Student: A serine on one target helix touches four binder side chains in the starting design. The target is a possible tRNA binding domain-containing protein from Hepatospora eriocheir, and the binder is a nanobody, numbered sequentially along its chain.

Target: MSFDDICKQNLYKFINQCGLCYRTLPISLIITFIYTCNQKLDCNEVLTSKEIEDMNLVIKGDTDLNNFLYLIPKVTRICFYNIYDGHLNVIEQAFLAGVGLQMKSINEVAKEINYSSMGTIRLFQEIFKKTLKK

Starting nanobody: QVQLQESGGGLVQAGGSLRLSCAASGRTISTYDVAWFRQTPGKEREFVAAILASGGSTLYADSVKGRLTISRGNAKNTVSLQMNVLKPDDTAVYYCAAMRLSDGRFDQYWGQGTQVTVSS

Predicted structure:
């Protein structure tokens, strides 16, 4: 079993243990559980040409992030399966966990972690840039 | 710096009760989310229950719902796990963790664990 497979199993087991309640868990707890996978992983997830194009539109700033929220769950899986990158700061990890795993709104996550929602577009632009460098 | 110490573990017969305690030293953990996890040998650590810093809301894994109750002590530097109607499947080392994600900082502390053994 690859280290990637172990990491995926741990995440899915945590979600399954919580059932639908995982959406009410604090983000701090979600990140704590994900962090139980201590070894560097390479992610097998592959972005399609359409996904890359849409991510670049968000990075350019020519579009509303709300039109491209469909990207966030896959970006979250890529980022959390690749612990070695270490390029994501804790705020970026919190928004990915809350939005991409728990399906919280951006405003709900900002409130939970006491962070201004004013800068979230730039935050996701940085996350997408980091994801495309993979 | 926060240090966490679990206590209250031991051997109990099935159907019995135990009360675990997680005591913090250093700074207070009233602003931290606190959770209990458990682990059996050869298996991964499993979520049991949490009590949130904000509002004191509680969360439980489906496997323990209705049997376990998490609470904070009056002095706000302890968290307790009341365990009722214990089953052999509850046998594990129980760990407490304190977590706070706020203002660009993530603080996380773990206790050393306390053994709970439920005999048939």
């Amino acid at each position: 079993m690859s280290f990637d497979d172990i990491c995926k199993q741990n995440l899915y087991k945590f979600i399954n243990q919580c059932g639908l309640c995982y959406r009410t868990l604090p983000i701090s707890l979600i990140i704590t559980f994900i962090y139980t996978c201590n070894q560097k992983l390479d992610c097998n997830e592959v972005l399609t040409s359409k996904e890359i194009e849409d991510m670049n539109l968000v990075i350019k700033g020519d579009t509303d992030l709300n039109n491209f929220l469909y990207l966030i769950p896959k970006v979250t899986r890529i980022c959390f399966y690749n612990i070695y990158d270490g390029h994501l700061n804790v705020i970026e990890q919190a928004f990915l966990a809350g939005v991409g795993l728990q399906m919280k709104s951006i405003n709900e996550v900002a409130k939970e972690i006491n962070y201004s929602s004013m800068g979230t577009i730039r935050l996701f632009q940085e996350i997408f840039k980091k994801t495309l460098k993979k | 710096q926060v240090q966490l110490q679990e206590s209250g573990g031991g051997l109990v017969q099935a159907g019995g009760s135990l009360r675990l305690s997680c005591a913090a030293s250093g700074r207070t953990i009233s602003t931290y989310d606190v959770a209990w996890f458990r682990q059996t040998p050869g298996k991964e650590r499993e979520f049991v229950a949490a009590i949130l810093a904000s509002g004191g809301s509680t969360l439980y894994a489906d496997s323990v719902k209705g049997r376990l109750t998490i609470s904070r002590g009056n002095a706000k530097n302890t968290v307790s796990l009341q365990m009722n109607v214990l089953k052999p499947d509850d046998t594990a080392v129980y760990y407490c963790a304190a977590m706070r994600l706020s203002d660009g900082r993530f603080d996380q502390y773990w206790g050393q664990g306390t053994q709970v053994t439920v005999s048939s």

What surrounds that serine?

Tutor: That is target S28, flanked by P26, I27, L29, I31 and T32, with V90, A94 and I113 nearby. The binder's CDR3 loop covers much of this mostly hydrophobic patch. Every structure and outcome here is computed, with nothing measured in a lab.

Student: Would the binder variant F106L/Q108R bind better or worse than the start?

Tutor: About the same, by prediction. In CDR3, the smaller L106 keeps target S28 but loses I31 and V90, while R108 hydrogen-bonds to target T32 as glutamine does. Neither swap is kept.

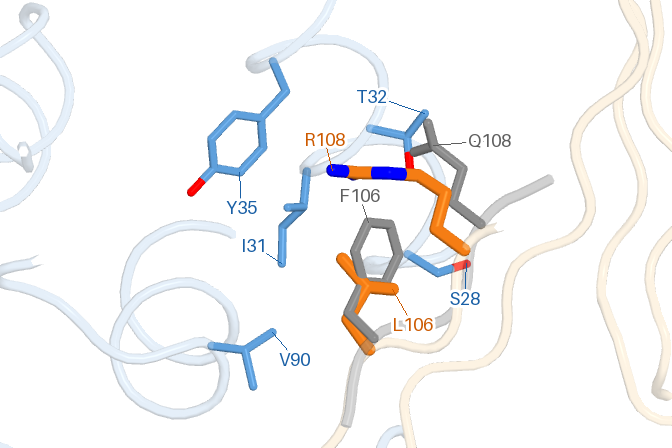
F106L/Q108R near target S28, I31, T32 and V90, with old side chains gray, new ones orange and target residues blue. Each close-up shows one of several predicted models, with close polar atoms joined by dashes; the discussion ignores those that don't recur across predictions.

Student: What does D33H/F106L do to affinity?

Tutor: It leaves predicted affinity about level, so the start stays. In CDR1, H33 still rests on target P26 but lacks aspartate's hydrogen bond to S28. L106 loses target I31.

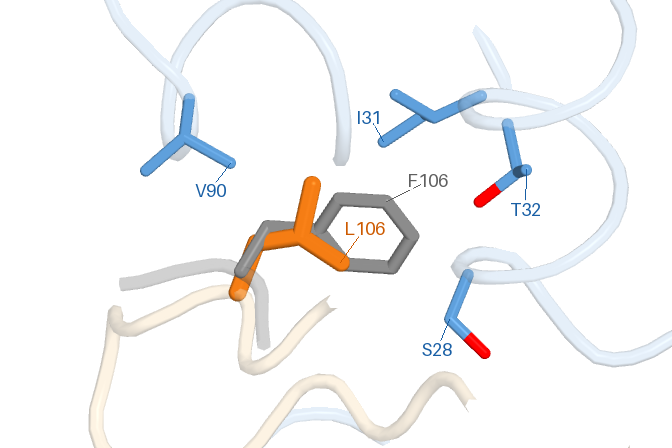
F106L beside target S28, I31, T32 and V90.

Student: Is L52F/G104F/F106Y a gain, a loss or neutral?

Tutor: A large predicted loss, with no reliable binding pose. Originally, CDR2's L52 touches target P26, and CDR3's G104 grazes target V90 and I91. All three swaps add bulk, so crowding is plausible, but none can be singled out.

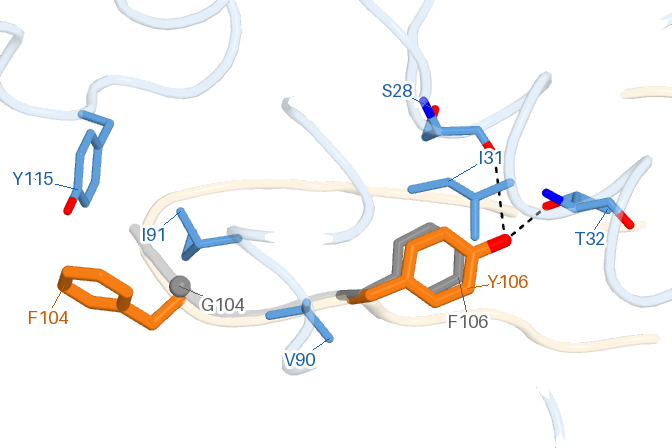
F106Y/G104F near target S28, I31, V90 and I91.

Student: Would A35L/G104R/F106I outcompete the start?

Tutor: No, it is predicted to lose badly, and its placement is uncertain. CDR1's A35, which skims target L29, and G104 are both tiny, so leucine and charged arginine may not fit there.

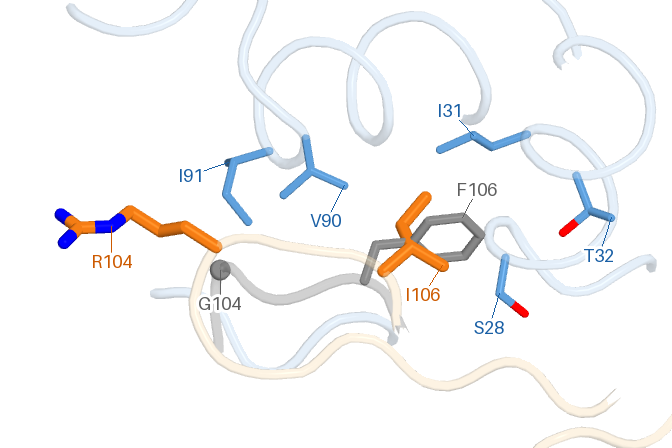
F106I/G104R laid onto the earlier design's pose, near target I31, V90 and I91.

Student: Should L52Q/G104L/F106M raise or lower binding?

Tutor: Lower it sharply, the prediction says. Q52 adds a hydrogen bond to the target's T24 backbone, and L104 reaches target I91 and Y115. However, M106 loses target I31 and V90, and binder D103 loses its hydrogen bonds to target I113 and N114. Perhaps a side chain at 104 displaces the loop.

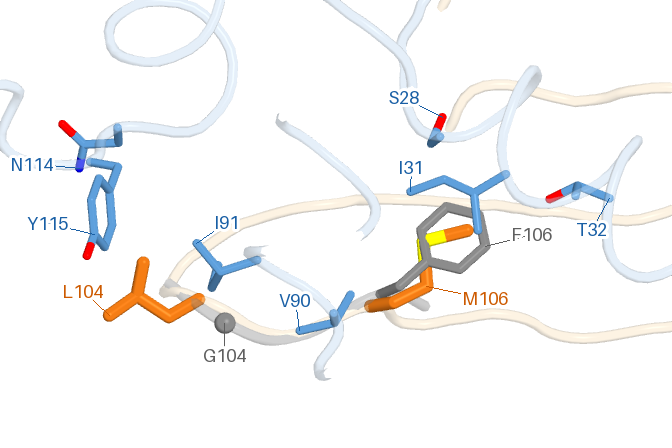
F106M/G104L near target S28, I91, N114 and Y115.

Student: Would T31D/D33H/L101F bind better or worse?

Tutor: Better, as modelled, and it becomes the best design so far. In CDR3, F101 keeps leucine's contacts with target I27, S28, A94 and I113 and adds I31 and V90, suggesting that the ring fills a hydrophobic hollow more completely. The backbone hydrogen bond to target I113 shifts from binder D103 to G104. In CDR1, D31 makes no steady contact and H33 loses the bond to target S28. F101 is an appealing explanation, but the three swaps arrive together.

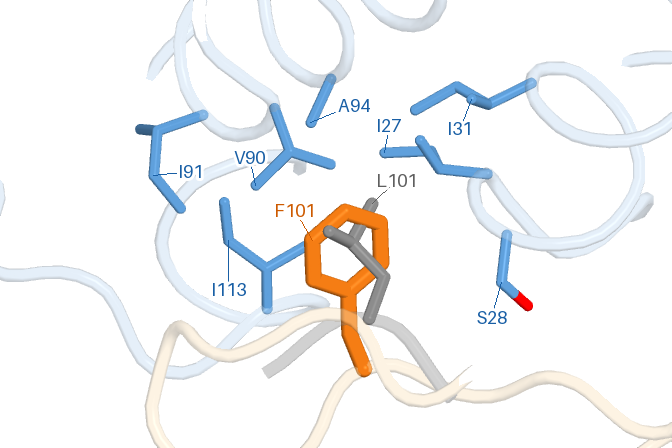
L101F among target I27, I31, V90, A94 and I113.

Student: What does F101L/F106L do to this new design's affinity?

Tutor: It reduces predicted affinity. L101 loses target I31, V90 and A94, while L106 holds only V90. Removing both rings probably leaves the patch underfilled.

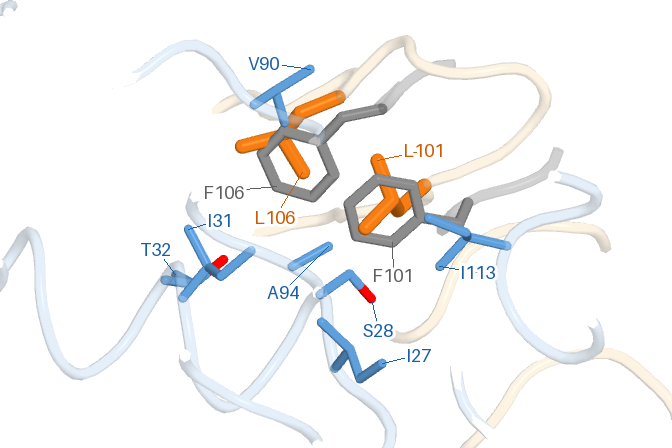
F101L/F106L near target S28, I31, V90 and A94.

Student: How would you label A50V/F101N/D103I: gain, loss or neutral?

Tutor: A large computed loss, without a trustworthy pose. Polar asparagine replaces the ring, isoleucine cannot supply D103's side-chain hydrogen bond to target N114, and valine enlarges CDR2's contact with target L29. Any of these could contribute.

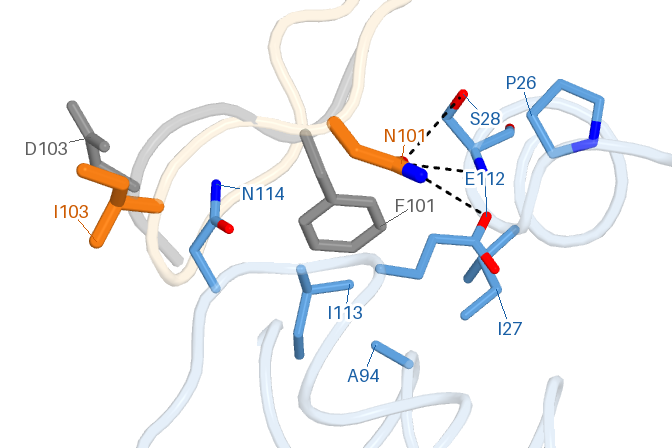
F101N/D103I near target I27, A94, I113 and N114.

Student: Would S102G/F106L outcompete the best design so far?

Tutor: Plausibly not; they are predicted to be evenly matched, so neither swap is kept. CDR3's S102 has no steady contact, and glycine merely brushes target I113. L106 keeps target S28 and V90 but drops I31.

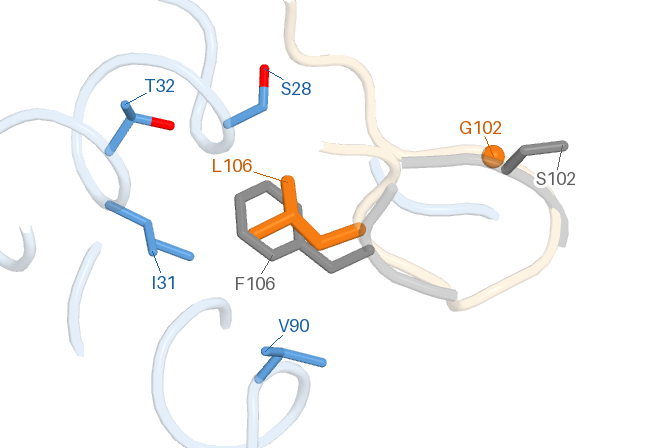
F106L/S102G with target S28, I31, T32 and V90.

Student: Would L59T/F101K/D103L be expected to raise or lower binding?

Tutor: Lower it greatly, with no dependable pose predicted. Lysine would bring charge into hydrophobic surroundings, L103 gives up the side-chain bond to target N114, and threonine shortens the CDR2 residue lying against target L25.

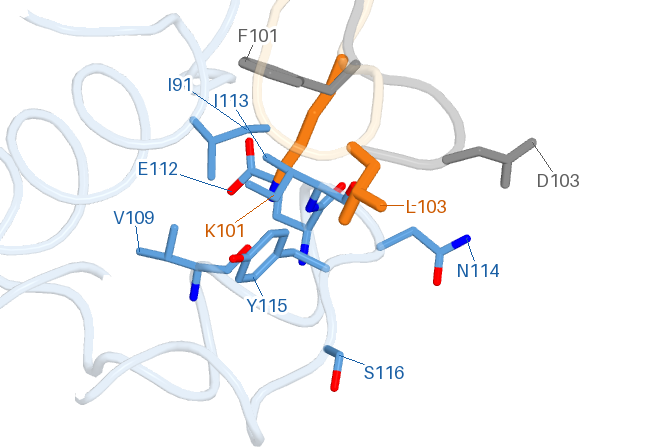
F101K/D103L laid onto the earlier design's pose, near target E112, I113 and N114.

Student: Does F101V/D103Q/G104E bind better or worse?

Tutor: Far worse, in the prediction. V101 no longer reaches target I31, V90 or A94. Q103 takes over the backbone bond to target I113 but loses the bond to N114. E104 puts a charge beside the target's nonpolar V90 and I91, probably a poor match.

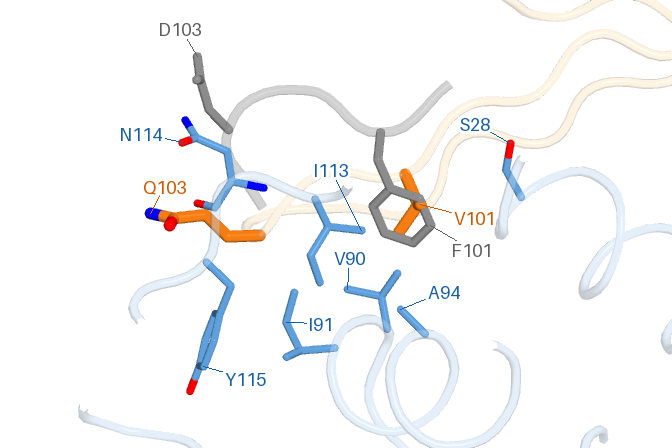
F101V/D103Q near target V90, A94, I113 and N114.

Student: What happens to affinity with F101V/G104I?

Tutor: Predicted affinity falls steeply, and no pose is convincing, even with D103 retained. Valine may underfill the hollow, while branched isoleucine may hinder the backbone shape that lets G104 bond to target I113.

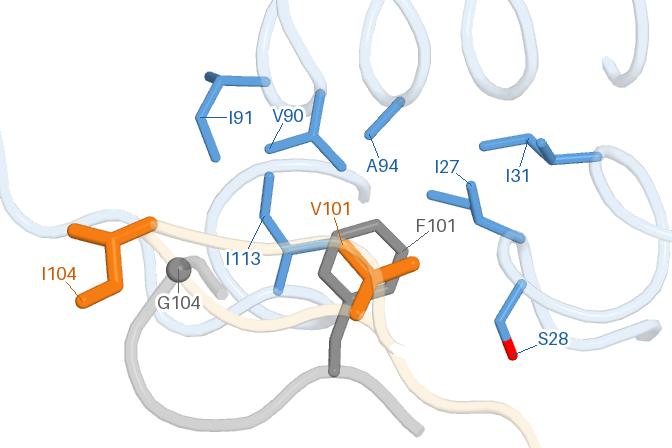
F101V/G104I near target V90, I91, A94 and I113.

Student: Gain, loss or neutral for M99Y/D103G?

Tutor: A large predicted loss, with the placement unresolved. CDR3's flexible M99 lies across target S28, L29 and T32, where a rigid ring may not fit. Glycine also removes the side chain that bonds to target N114.

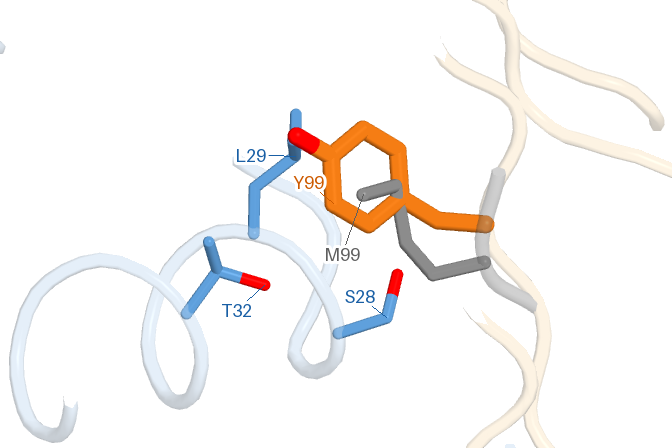
M99Y beside target S28, L29 and T32.

Student: Would A35Y/F101M outcompete the best design so far?

Tutor: No, it is expected to lose heavily, and there is no reliable pose to explain why. Tyrosine might crowd the space near target L29, and methionine might cover less than F101's ring.

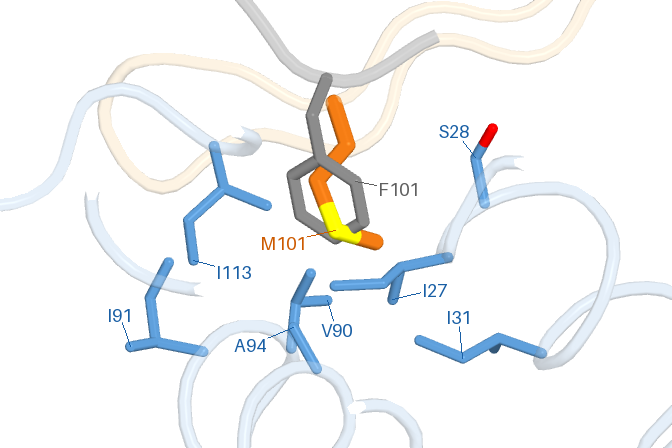
F101M among target I27, I31, V90, A94 and I113.

Student: On the best design so far, should F106L/Q108R raise or lower binding?

Tutor: Raise it, by prediction, and both swaps carry forward. L106 here keeps target S28, I31 and V90, while R108 retains the hydrogen bond to target T32 and adds packing against it. The same pair is neutral on the starting design, so its value depends on context; perhaps F101 helps seat the loop.

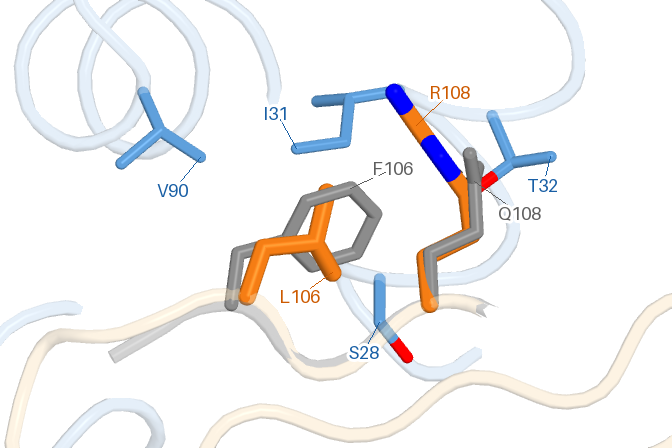
F106L/Q108R beside target S28, I31, T32 and V90.

Student: Would A50S/F101Y bind better or worse than that?

Tutor: Worse, as computed. S50 still touches target L29, and Y101 gains a hydrogen bond to the target's V90 backbone, but Y101 and L106 both lose target I31. Burying new hydroxyl groups may cost more than that bond repays.

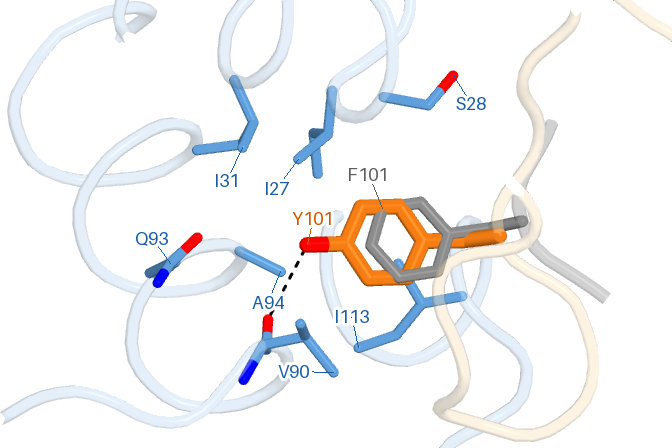
F101Y among target I27, I31, V90, A94 and I113.

Student: What does R100T/R108S do to affinity?

Tutor: It greatly reduces predicted affinity. CDR3 position 100 only grazes target S28 either way, and S108 keeps the hydrogen bond to target T32 while losing the packing. Two positive charges disappear, but the contacts hardly explain so large a drop.

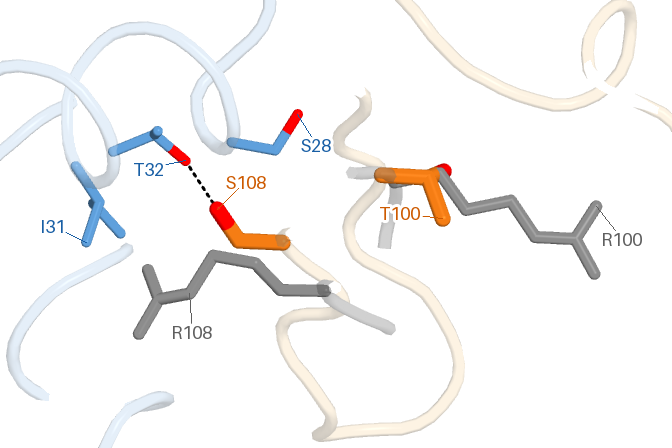
R108S/R100T near target S28, I31 and T32.

Student: Is F101Y/D103G a gain, a loss or neutral?

Tutor: A predicted loss. Y101 again bonds to the target's V90 backbone and loses I31. G103 lacks the bond to target N114, and G104 loses its bond to target I113, possibly because the loop loosens.

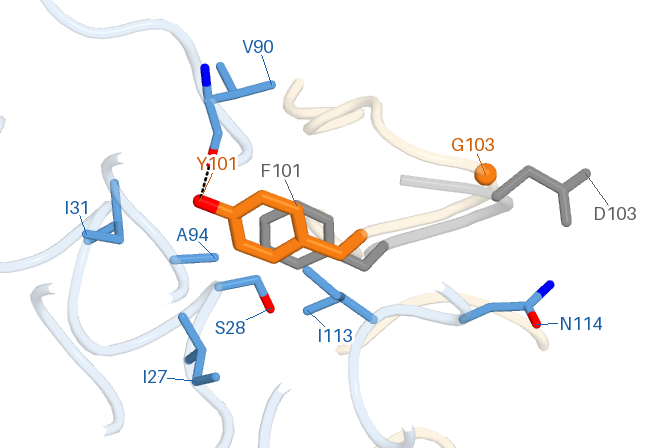
F101Y/D103G near target I31, V90, I113 and N114.

Student: Which design is best overall?

Tutor: The one carrying T31D/D33H/L101F/F106L/Q108R, which has a confidently modelled interface and is predicted to bind far better than the start.

Its sequence: QVQLQESGGGLVQAGGSLRLSCAASGRTISDYHVAWFRQTPGKEREFVAAILASGGSTLYADSVKGRLTISRGNAKNTVSLQMNVLKPDDTAVYYCAAMRFSDGRLDRYWGQGTQVTVSS

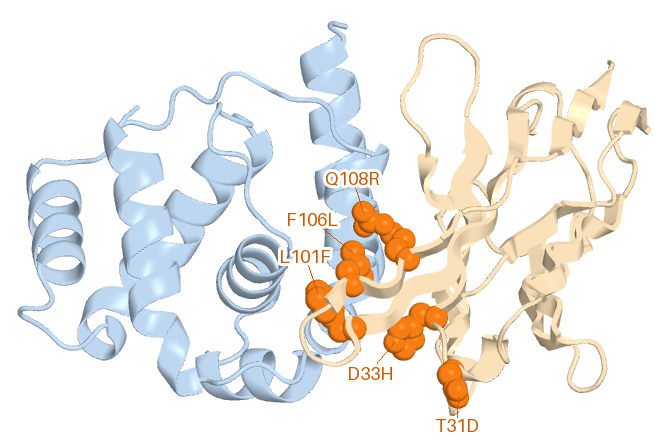
The whole final complex, with the target pale blue, the binder pale orange and side chains that differ from the start as orange spheres.

Student: What does this target want from a binder?

Tutor: The predictions favor a closely fitted, largely hydrophobic CDR3 around target S28. They prefer phenylalanine at binder 101, against target I27, I31, A94 and I113, with flexible M99 across target S28, L29 and T32. In that setting, leucine at 106 covers target I31 and V90, paired with a long arginine at 108 that both packs against and bonds to target T32.

At the patch's edge, they favor D103 bonding to target N114 and G104 bonding through its backbone to target I113. Binder H33 and L52 cover target P26, while framework F37, R45 and W110 meet the target helix around T36.

They disfavor replacing G104, putting smaller or polar residues at 101, removing D103, enlarging A35, A50 or M99, and losing R100 and R108 together. Each warning comes from combined swaps, so the blame on any single position remains an inference.